Target, a conserved virulence factor B-like winged helix domain-containing protein (possibly one domain of it): MELQEGDKVDLIIGVQTALGYTVLINETYEGLLYNNEVFSDVEEGMKTYGYIKKIREDEKIDVSLRPQGFKNVIDEDVEKILRKLEEKGPLMLTDKSSPEAIKFRLQMSKKAFKRAVGSLYKQRKIQIFEDRIELIKKN

Starting nanobody: QVQLVESGGGLVQVGGSLRLSCVVSGSVPRIFLTGWYRQAPGKRREMVADIIVYYPPRYAGSVKGRFTISRDNAKKTSYLQMNNVKPEDTGVYYCRLFSSGLYWGQGTQVTVSS

Modelled complex:
Amino acid sequence: MELQEGDKVDLIIGVQTALGYTVLINETYEGLLYNNEVFSDVEEGMKTYGYIKKIREDEKIDVSLRPQGFKNVIDEDVEKILRKLEEKGPLMLTDKSSPEAIKFRLQMSKKAFKRAVGSLYKQRKIQIFEDRIELIKKN
Amino acid sequence: QVQLVESGGGLVQVGGSLRLSCVVSGSVPRIFLTGWYRQAPGKRREMVADIIVYYPPRYAGSVKGRFTISRDNAKKTSYLQMNNVKPEDTGVYYCRLFSSGLYWGQGTQVTVSS
């Protein structure tokens, strides 16, 4: 099998079942996108991108719409926050913001937001204020 | 239970034409992809042409302009019209579909003779 867990792949979304959508991976392999992995609108017949989540011992393949691995997931969320800060200036969200506001503004869970902000803060790339987050300007 | 049956293969002269058919037997729900692949001796299986639902047909560069894929949804049949065939087109041709799962036919031999 030429696939590995974490690989970014092409998906064709197939039949919706009770467990999730059947998918065709890289026009070659059959897989399953579980309902609890559907974070955006998908429709039968849609072409999209996804990631190999697990290749089972019986060679059945589970996929996700999100990057796999703790580090890779955090990097994507970090990049999204950095892009917003660079493009639009101060971000009027904090760890006190509602999950709904964070999902609406960033298309991100509150848990993922807190992890990404924590990472950026430890890297000294952002400053956290009572009502907002700003980029730290370097000399 | 689902079976793909290719037909129409055989011997064809260089520059000639051949039409391959693939009939789906058994019950499948909606078909999201139907396509034709080929395998020449000593080479890996390659896409020749396919139709993904909502998208125009696609062709390998080596066959574009010479081959045409089509389908008849009422008959659950796909076709590959092969025109102006070349020796490089020799190989086993497989039909494939993606529906409730991924299904392959057993293949039909096409041999292009000079």

The site lies mostly on the target's strands, where Ile12, Gly14, Val15 and Leu24 offer nonpolar surface. Glu30 and Lys47, along with the loop residues Glu27, Glu43 and Glu44, add charge. All three of the nanobody's binding loops, CDR1 to CDR3, reach this site. Residues are numbered sequentially along each chain, without an antibody numbering scheme.

Every structure and outcome here is a model's prediction, untested by experiment. Each design makes one swap in the template, the best nanobody so far.

## Design 1: Phe32 to Met

What happens when CDR1's Phe32 becomes a flexible Met?

Prediction: The design comes out about level, so the template stays. Phe rests against the target's Gly14, Val15, Glu44 and Gly45, while Met keeps only Gly14 and Glu44. A new hydrogen bond from the binder's Ser99 to the target's Thr22, involving backbone, may offset the loss.

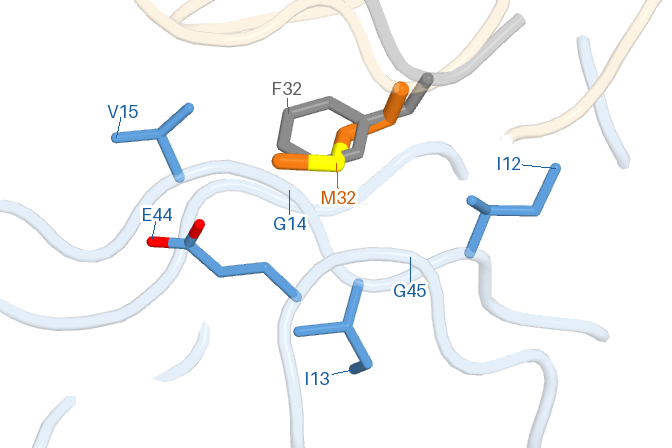
Phe32 to Met near the target's Gly14, Val15 and Glu44, with the old side chain gray, the new one orange and target residues blue. The close-ups each come from a single predicted structure, whose polar contacts are dashed; the discussion ignores those that don't recur across predictions.

## Design 2: Ile52 to Leu

Does it matter if CDR2's Ile52 becomes its isomer, Leu?

Prediction: Leu comes out ahead and enters the template. Both side chains lie against the target's Ile12 and Lys47. The binder's Ser99 gains a bond to the target's Thr22, but that also appeared in design 1 without a net benefit. Leu's branching may fit better, though the contacts do not settle this.

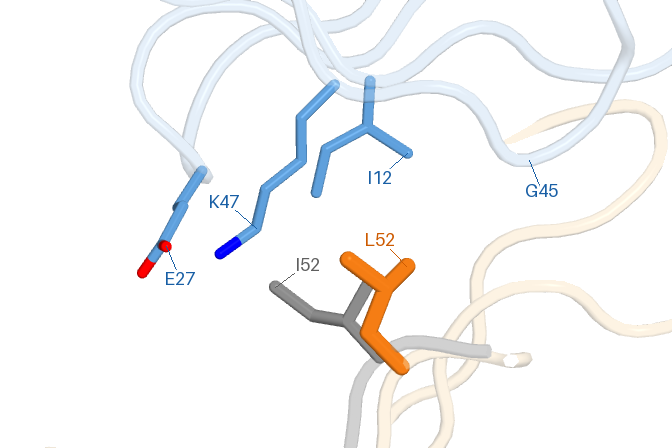
Ile52 to Leu beside the target's Ile12 and Lys47.

## Design 3: Phe32 to Leu

How does Leu fare in place of the binder's Phe32?

Prediction: This design comes out far ahead and becomes the template. Unlike Met, Leu keeps all of Phe's target partners, including Val15. In CDR3, Ser99 trades its bond to the target's Thr22 for a backbone-to-backbone hydrogen bond with Val15, and Ser100 settles against Val15 too. A compact, branched side chain may let CDR3 sit closer to that strand.

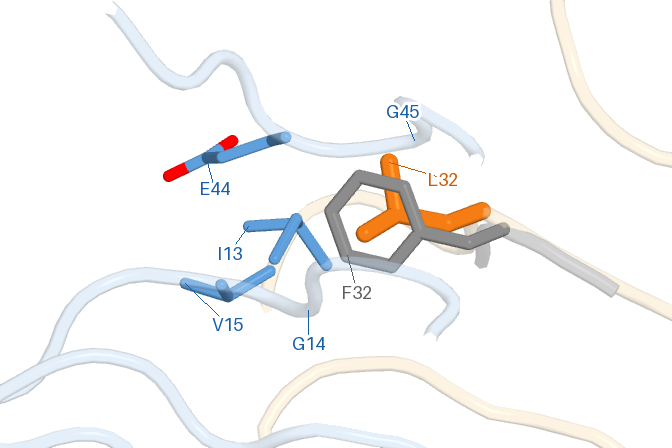
Phe32 to Leu beside the target's Gly14, Val15, Glu44 and Gly45.

## Design 4: Leu102 to Asn

What follows from swapping CDR3's Leu102 to the polar Asn?

Prediction: Asn comes out far behind, and Leu stays. Leu presses against the target's Leu24 and makes a backbone hydrogen bond to Glu30. Asn loses both, only grazing Leu24, Thr28 and Glu30. An amide is probably a poor partner for the greasy Leu24.

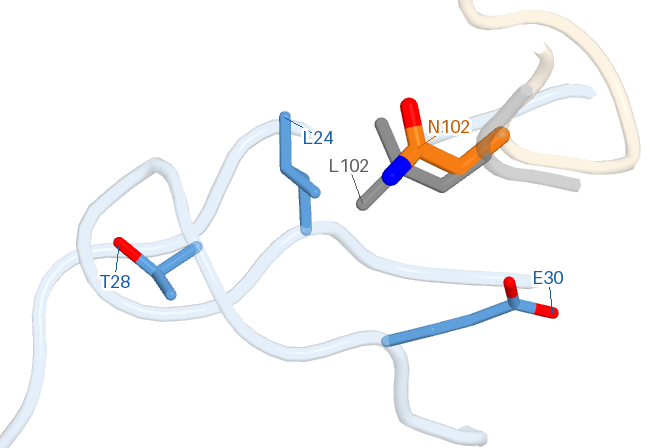
Leu102 to Asn near the target's Leu24, Thr28 and Glu30.

## Design 5: Gly101 to Ser

What does Ser do in place of CDR3's Gly101?

Prediction: The two come out roughly even, leaving the template unchanged. Either residue merely brushes the target's Thr22 and Glu30. The binder's Arg30 gains a salt bridge to the target's Glu44, with no clear overall benefit.

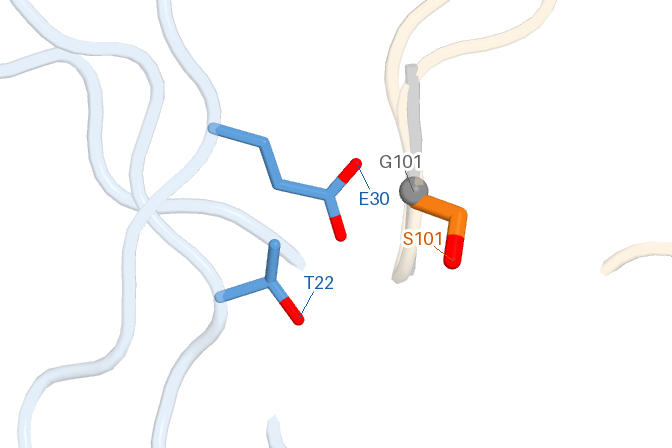
Gly101 to Ser near the target's Thr22 and Glu30.

## Design 6: Tyr54 to Lys

How does the design respond when CDR2's Tyr54 becomes Lys?

Prediction: Lys comes out ahead and is carried forward. Tyr hardly reaches the target's Glu44, whereas Lys forms a salt bridge with Glu43 and hydrogen-bonds to Glu44's backbone. A long, positive side chain seems to suit this acidic loop. The binder's Arg30 also engages the target's Val15 and Glu44, and Tyr55 bonds to the target's Lys47 backbone, although Leu32 leaves the target's Gly45.

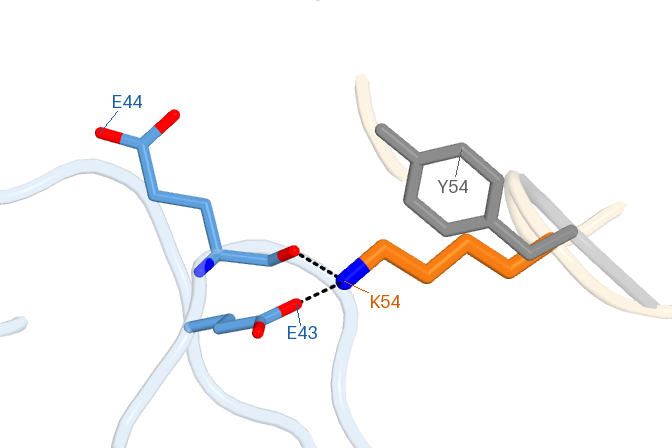
Tyr54 to Lys beside the target's Glu43 and Glu44.

## Design 7: Ser99 to Leu

What if CDR3's small Ser99 becomes Leu?

Prediction: The swap comes out far behind and is dropped. Leu keeps the backbone bond with the target's Val15 and adds one to Thr22. However, the binder's Pro29, Arg30 and Leu32 all lose their packing against Val15, suggesting that the extra bulk pushes CDR1 away.

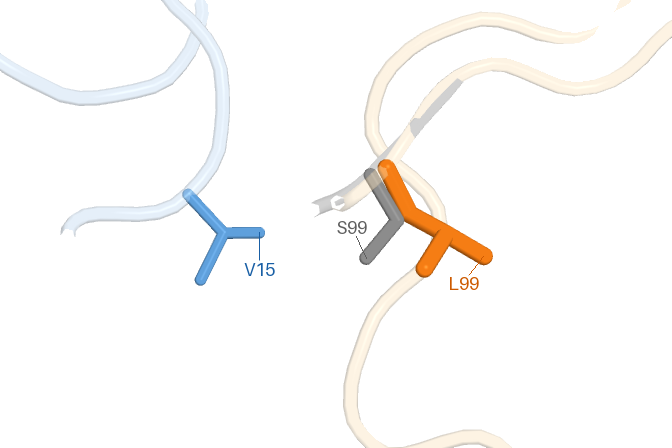
Ser99 to Leu beside the target's Val15.

## Design 8: Leu32 to Glu

What is the effect of swapping the binder's Leu32 to Glu?

Prediction: Leu is kept, as Glu comes out far behind. Glu hydrogen-bonds to the target's Gly45 backbone, but loses Val15 and brings a negative charge close to Glu44. The binder's Arg30 and Ser99 lose their hold on Val15 as well. Repulsion and the loosened Val15 contacts probably outweigh the new bond.

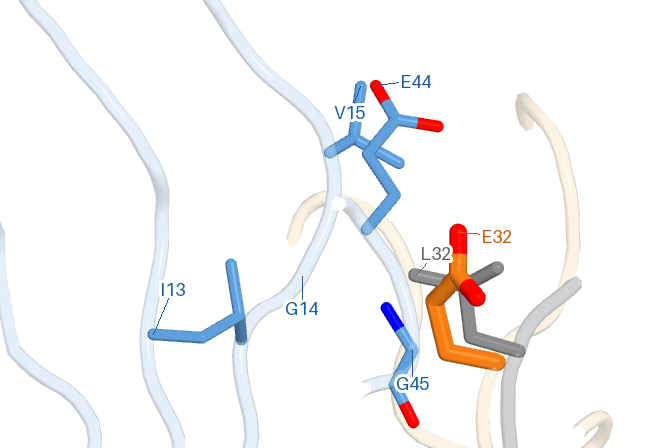
Leu32 to Glu near the target's Val15, Glu44 and Gly45.

## Design 9: Leu102 to Glu

How does Glu compare with the binder's Leu102?

Prediction: Glu comes out behind, so the template stands. Like Asn, it gives up the packing on the target's Leu24 and the backbone bond to Glu30. Both results point to a need for nonpolar contact here, though the contacts do not explain why Glu costs less.

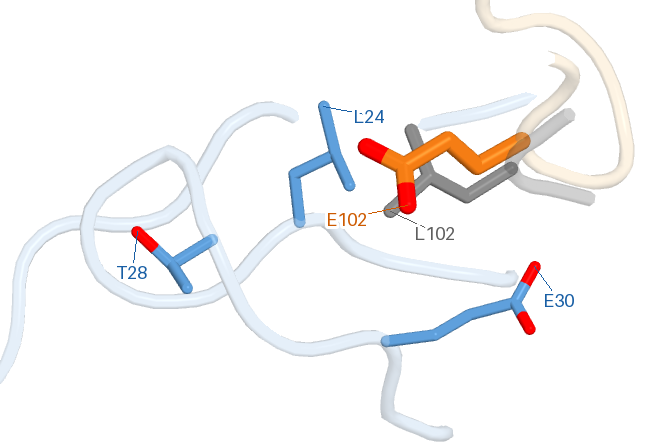
Leu102 to Glu near the target's Leu24, Thr28 and Glu30.

## Design 10: Leu52 to Lys

What changes when the binder's Leu52 becomes Lys?

Prediction: This version comes out behind and is set aside. Lys still lies against the target's Ile12 and Lys47 and adds a salt bridge to Glu27. It loses the template's contact with Gly45, and the binder's Tyr55 loses its bond to Lys47's backbone. A charged chain may fit this partly nonpolar spot less well than Leu.

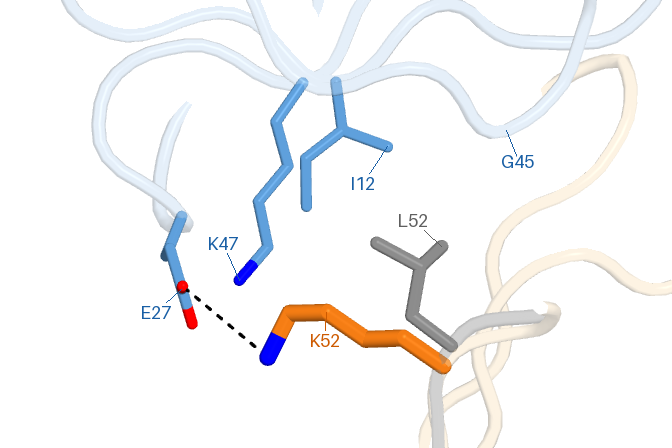
Leu52 to Lys among the target's Ile12, Glu27, Gly45 and Lys47.

## Design 11: Lys54 to Arg

Does swapping the binder's Lys54 to Arg make a difference?

Prediction: Neither comes out clearly ahead, and Lys remains. Arg keeps the salt bridge to the target's Glu43 and the bond to Glu44's backbone, adding packing on Glu43 and Gly45. The shared charge and reach appear to matter more than that extra surface.

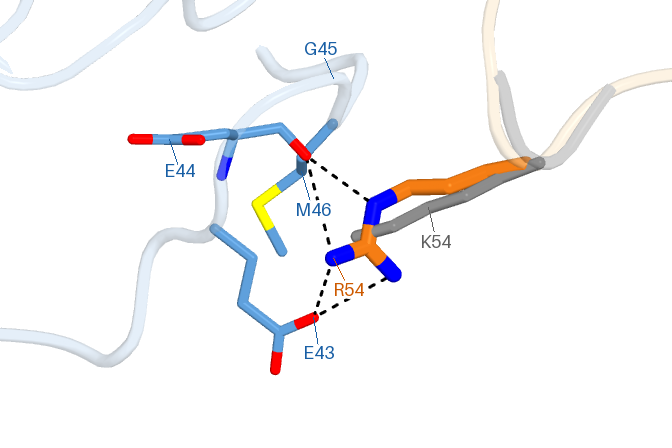
Lys54 to Arg beside the target's Glu43, Glu44 and Gly45.

## Design 12: Gly101 to Val

What happens with Val in place of the binder's Gly101?

Prediction: Val comes out about even and is not adopted. It nestles against the target's Glu30, which Gly only skims. Meanwhile the target's Thr22 loses its contact with the binder's Phe98 and trades a hydrogen bond with Ser100 for packing. These shifts may cancel.

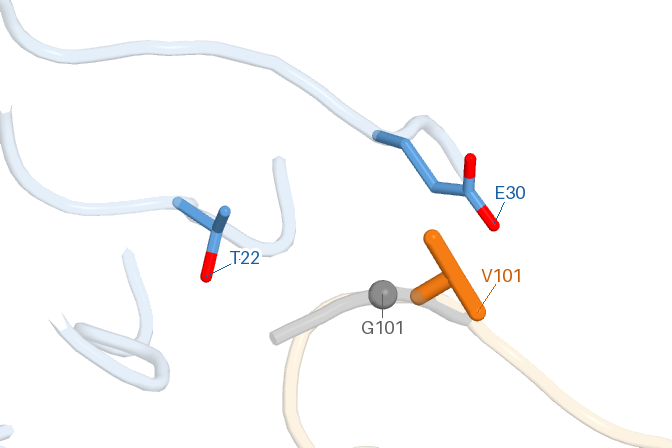
Gly101 to Val near the target's Thr22 and Glu30.

## Design 13: Phe98 to Leu

How does the design fare when CDR3's Phe98 becomes Leu?

Prediction: The result is essentially a tie, so Phe stays. Leu lets go of the target's Thr22 and Val23 but still covers Ile12, Gly14 and Leu24. Covering that nonpolar core may be enough, perhaps helped by the binder's Arg96 now resting on Leu24.

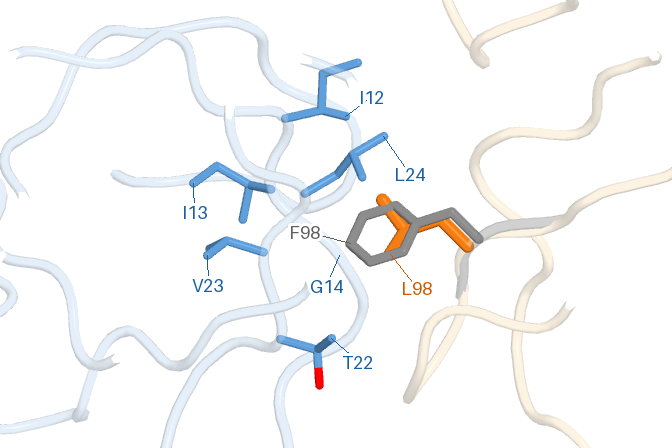
Phe98 to Leu among the target's Ile12, Gly14, Thr22, Val23 and Leu24.

## Design 14: Tyr55 to Asp

What comes of swapping CDR2's Tyr55 to Asp?

Prediction: Asp comes out roughly level, and the template keeps Tyr. Packing and a backbone hydrogen bond with the target's Lys47 give way to a salt bridge with it. The binder's Lys54 loses its bridge to the target's Glu43, so one charge pair may simply replace another.

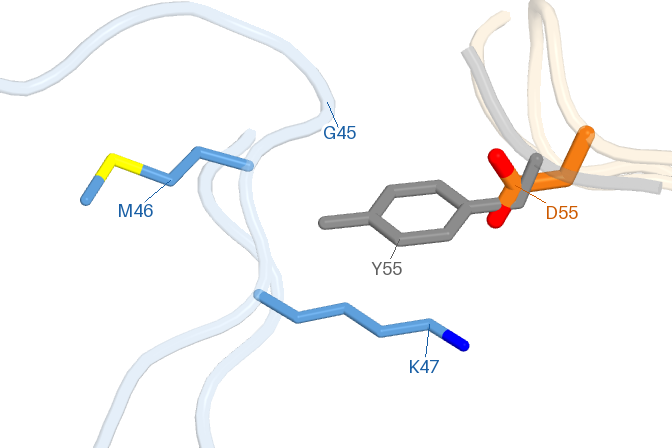
Tyr55 to Asp beside the target's Lys47.

## Design 15: Leu52 to Ala

What if the binder's Leu52 becomes Ala?

Prediction: The smaller residue comes out behind, and Leu is retained. Leu spans the target's Ile12, Gly45 and Lys47, while Ala makes no lasting contact. It is probably too short to fill the space.

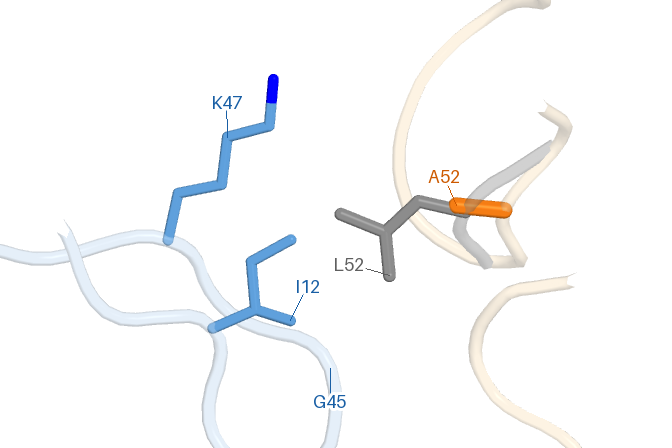
Leu52 to Ala near the target's Ile12, Gly45 and Lys47.

## What the target wants

The best design is design 6, which carries Phe32 to Leu, Ile52 to Leu and Tyr54 to Lys. It comes out far ahead of the starting nanobody in the prediction, with a confidently modelled interface.

Its sequence: QVQLVESGGGLVQVGGSLRLSCVVSGSVPRILLTGWYRQAPGKRREMVADILVKYPPRYAGSVKGRFTISRDNAKKTSYLQMNNVKPEDTGVYYCRLFSSGLYWGQGTQVTVSS

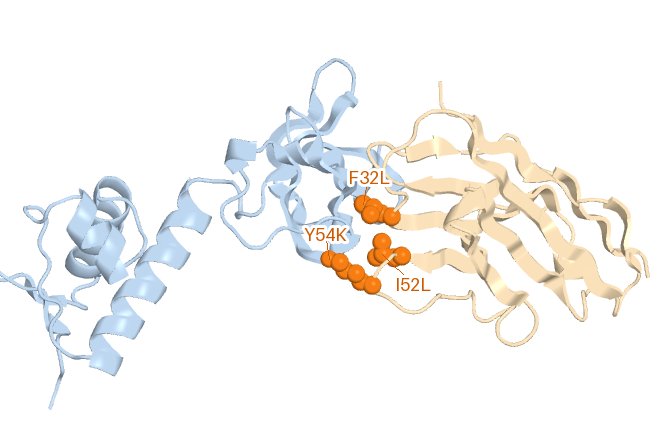
The final complex, with the target pale blue, the binder pale orange and the side chains changed from the start as orange spheres.

The predictions favor nonpolar side chains over the target's strands: the binder's Leu32 on Gly14 and Val15, Leu52 on Ile12, Phe or Leu at 98 across Ile12, Gly14 and Leu24, and Leu102 on Leu24. They also favor a small Ser at binder position 99, whose backbone pairs with the target's Val15, and Lys or Arg at 54, facing the target's Glu43 and Glu44. Binder position 55 accepts Tyr or Asp, and 101 accepts Gly, Ser or Val.

They disfavor Glu at binder position 32, Lys or Ala at 52, Leu's bulk at 99, and Asn or Glu at 102. A new salt bridge or hydrogen bond does not by itself predict a better design, especially when nonpolar packing is lost in exchange.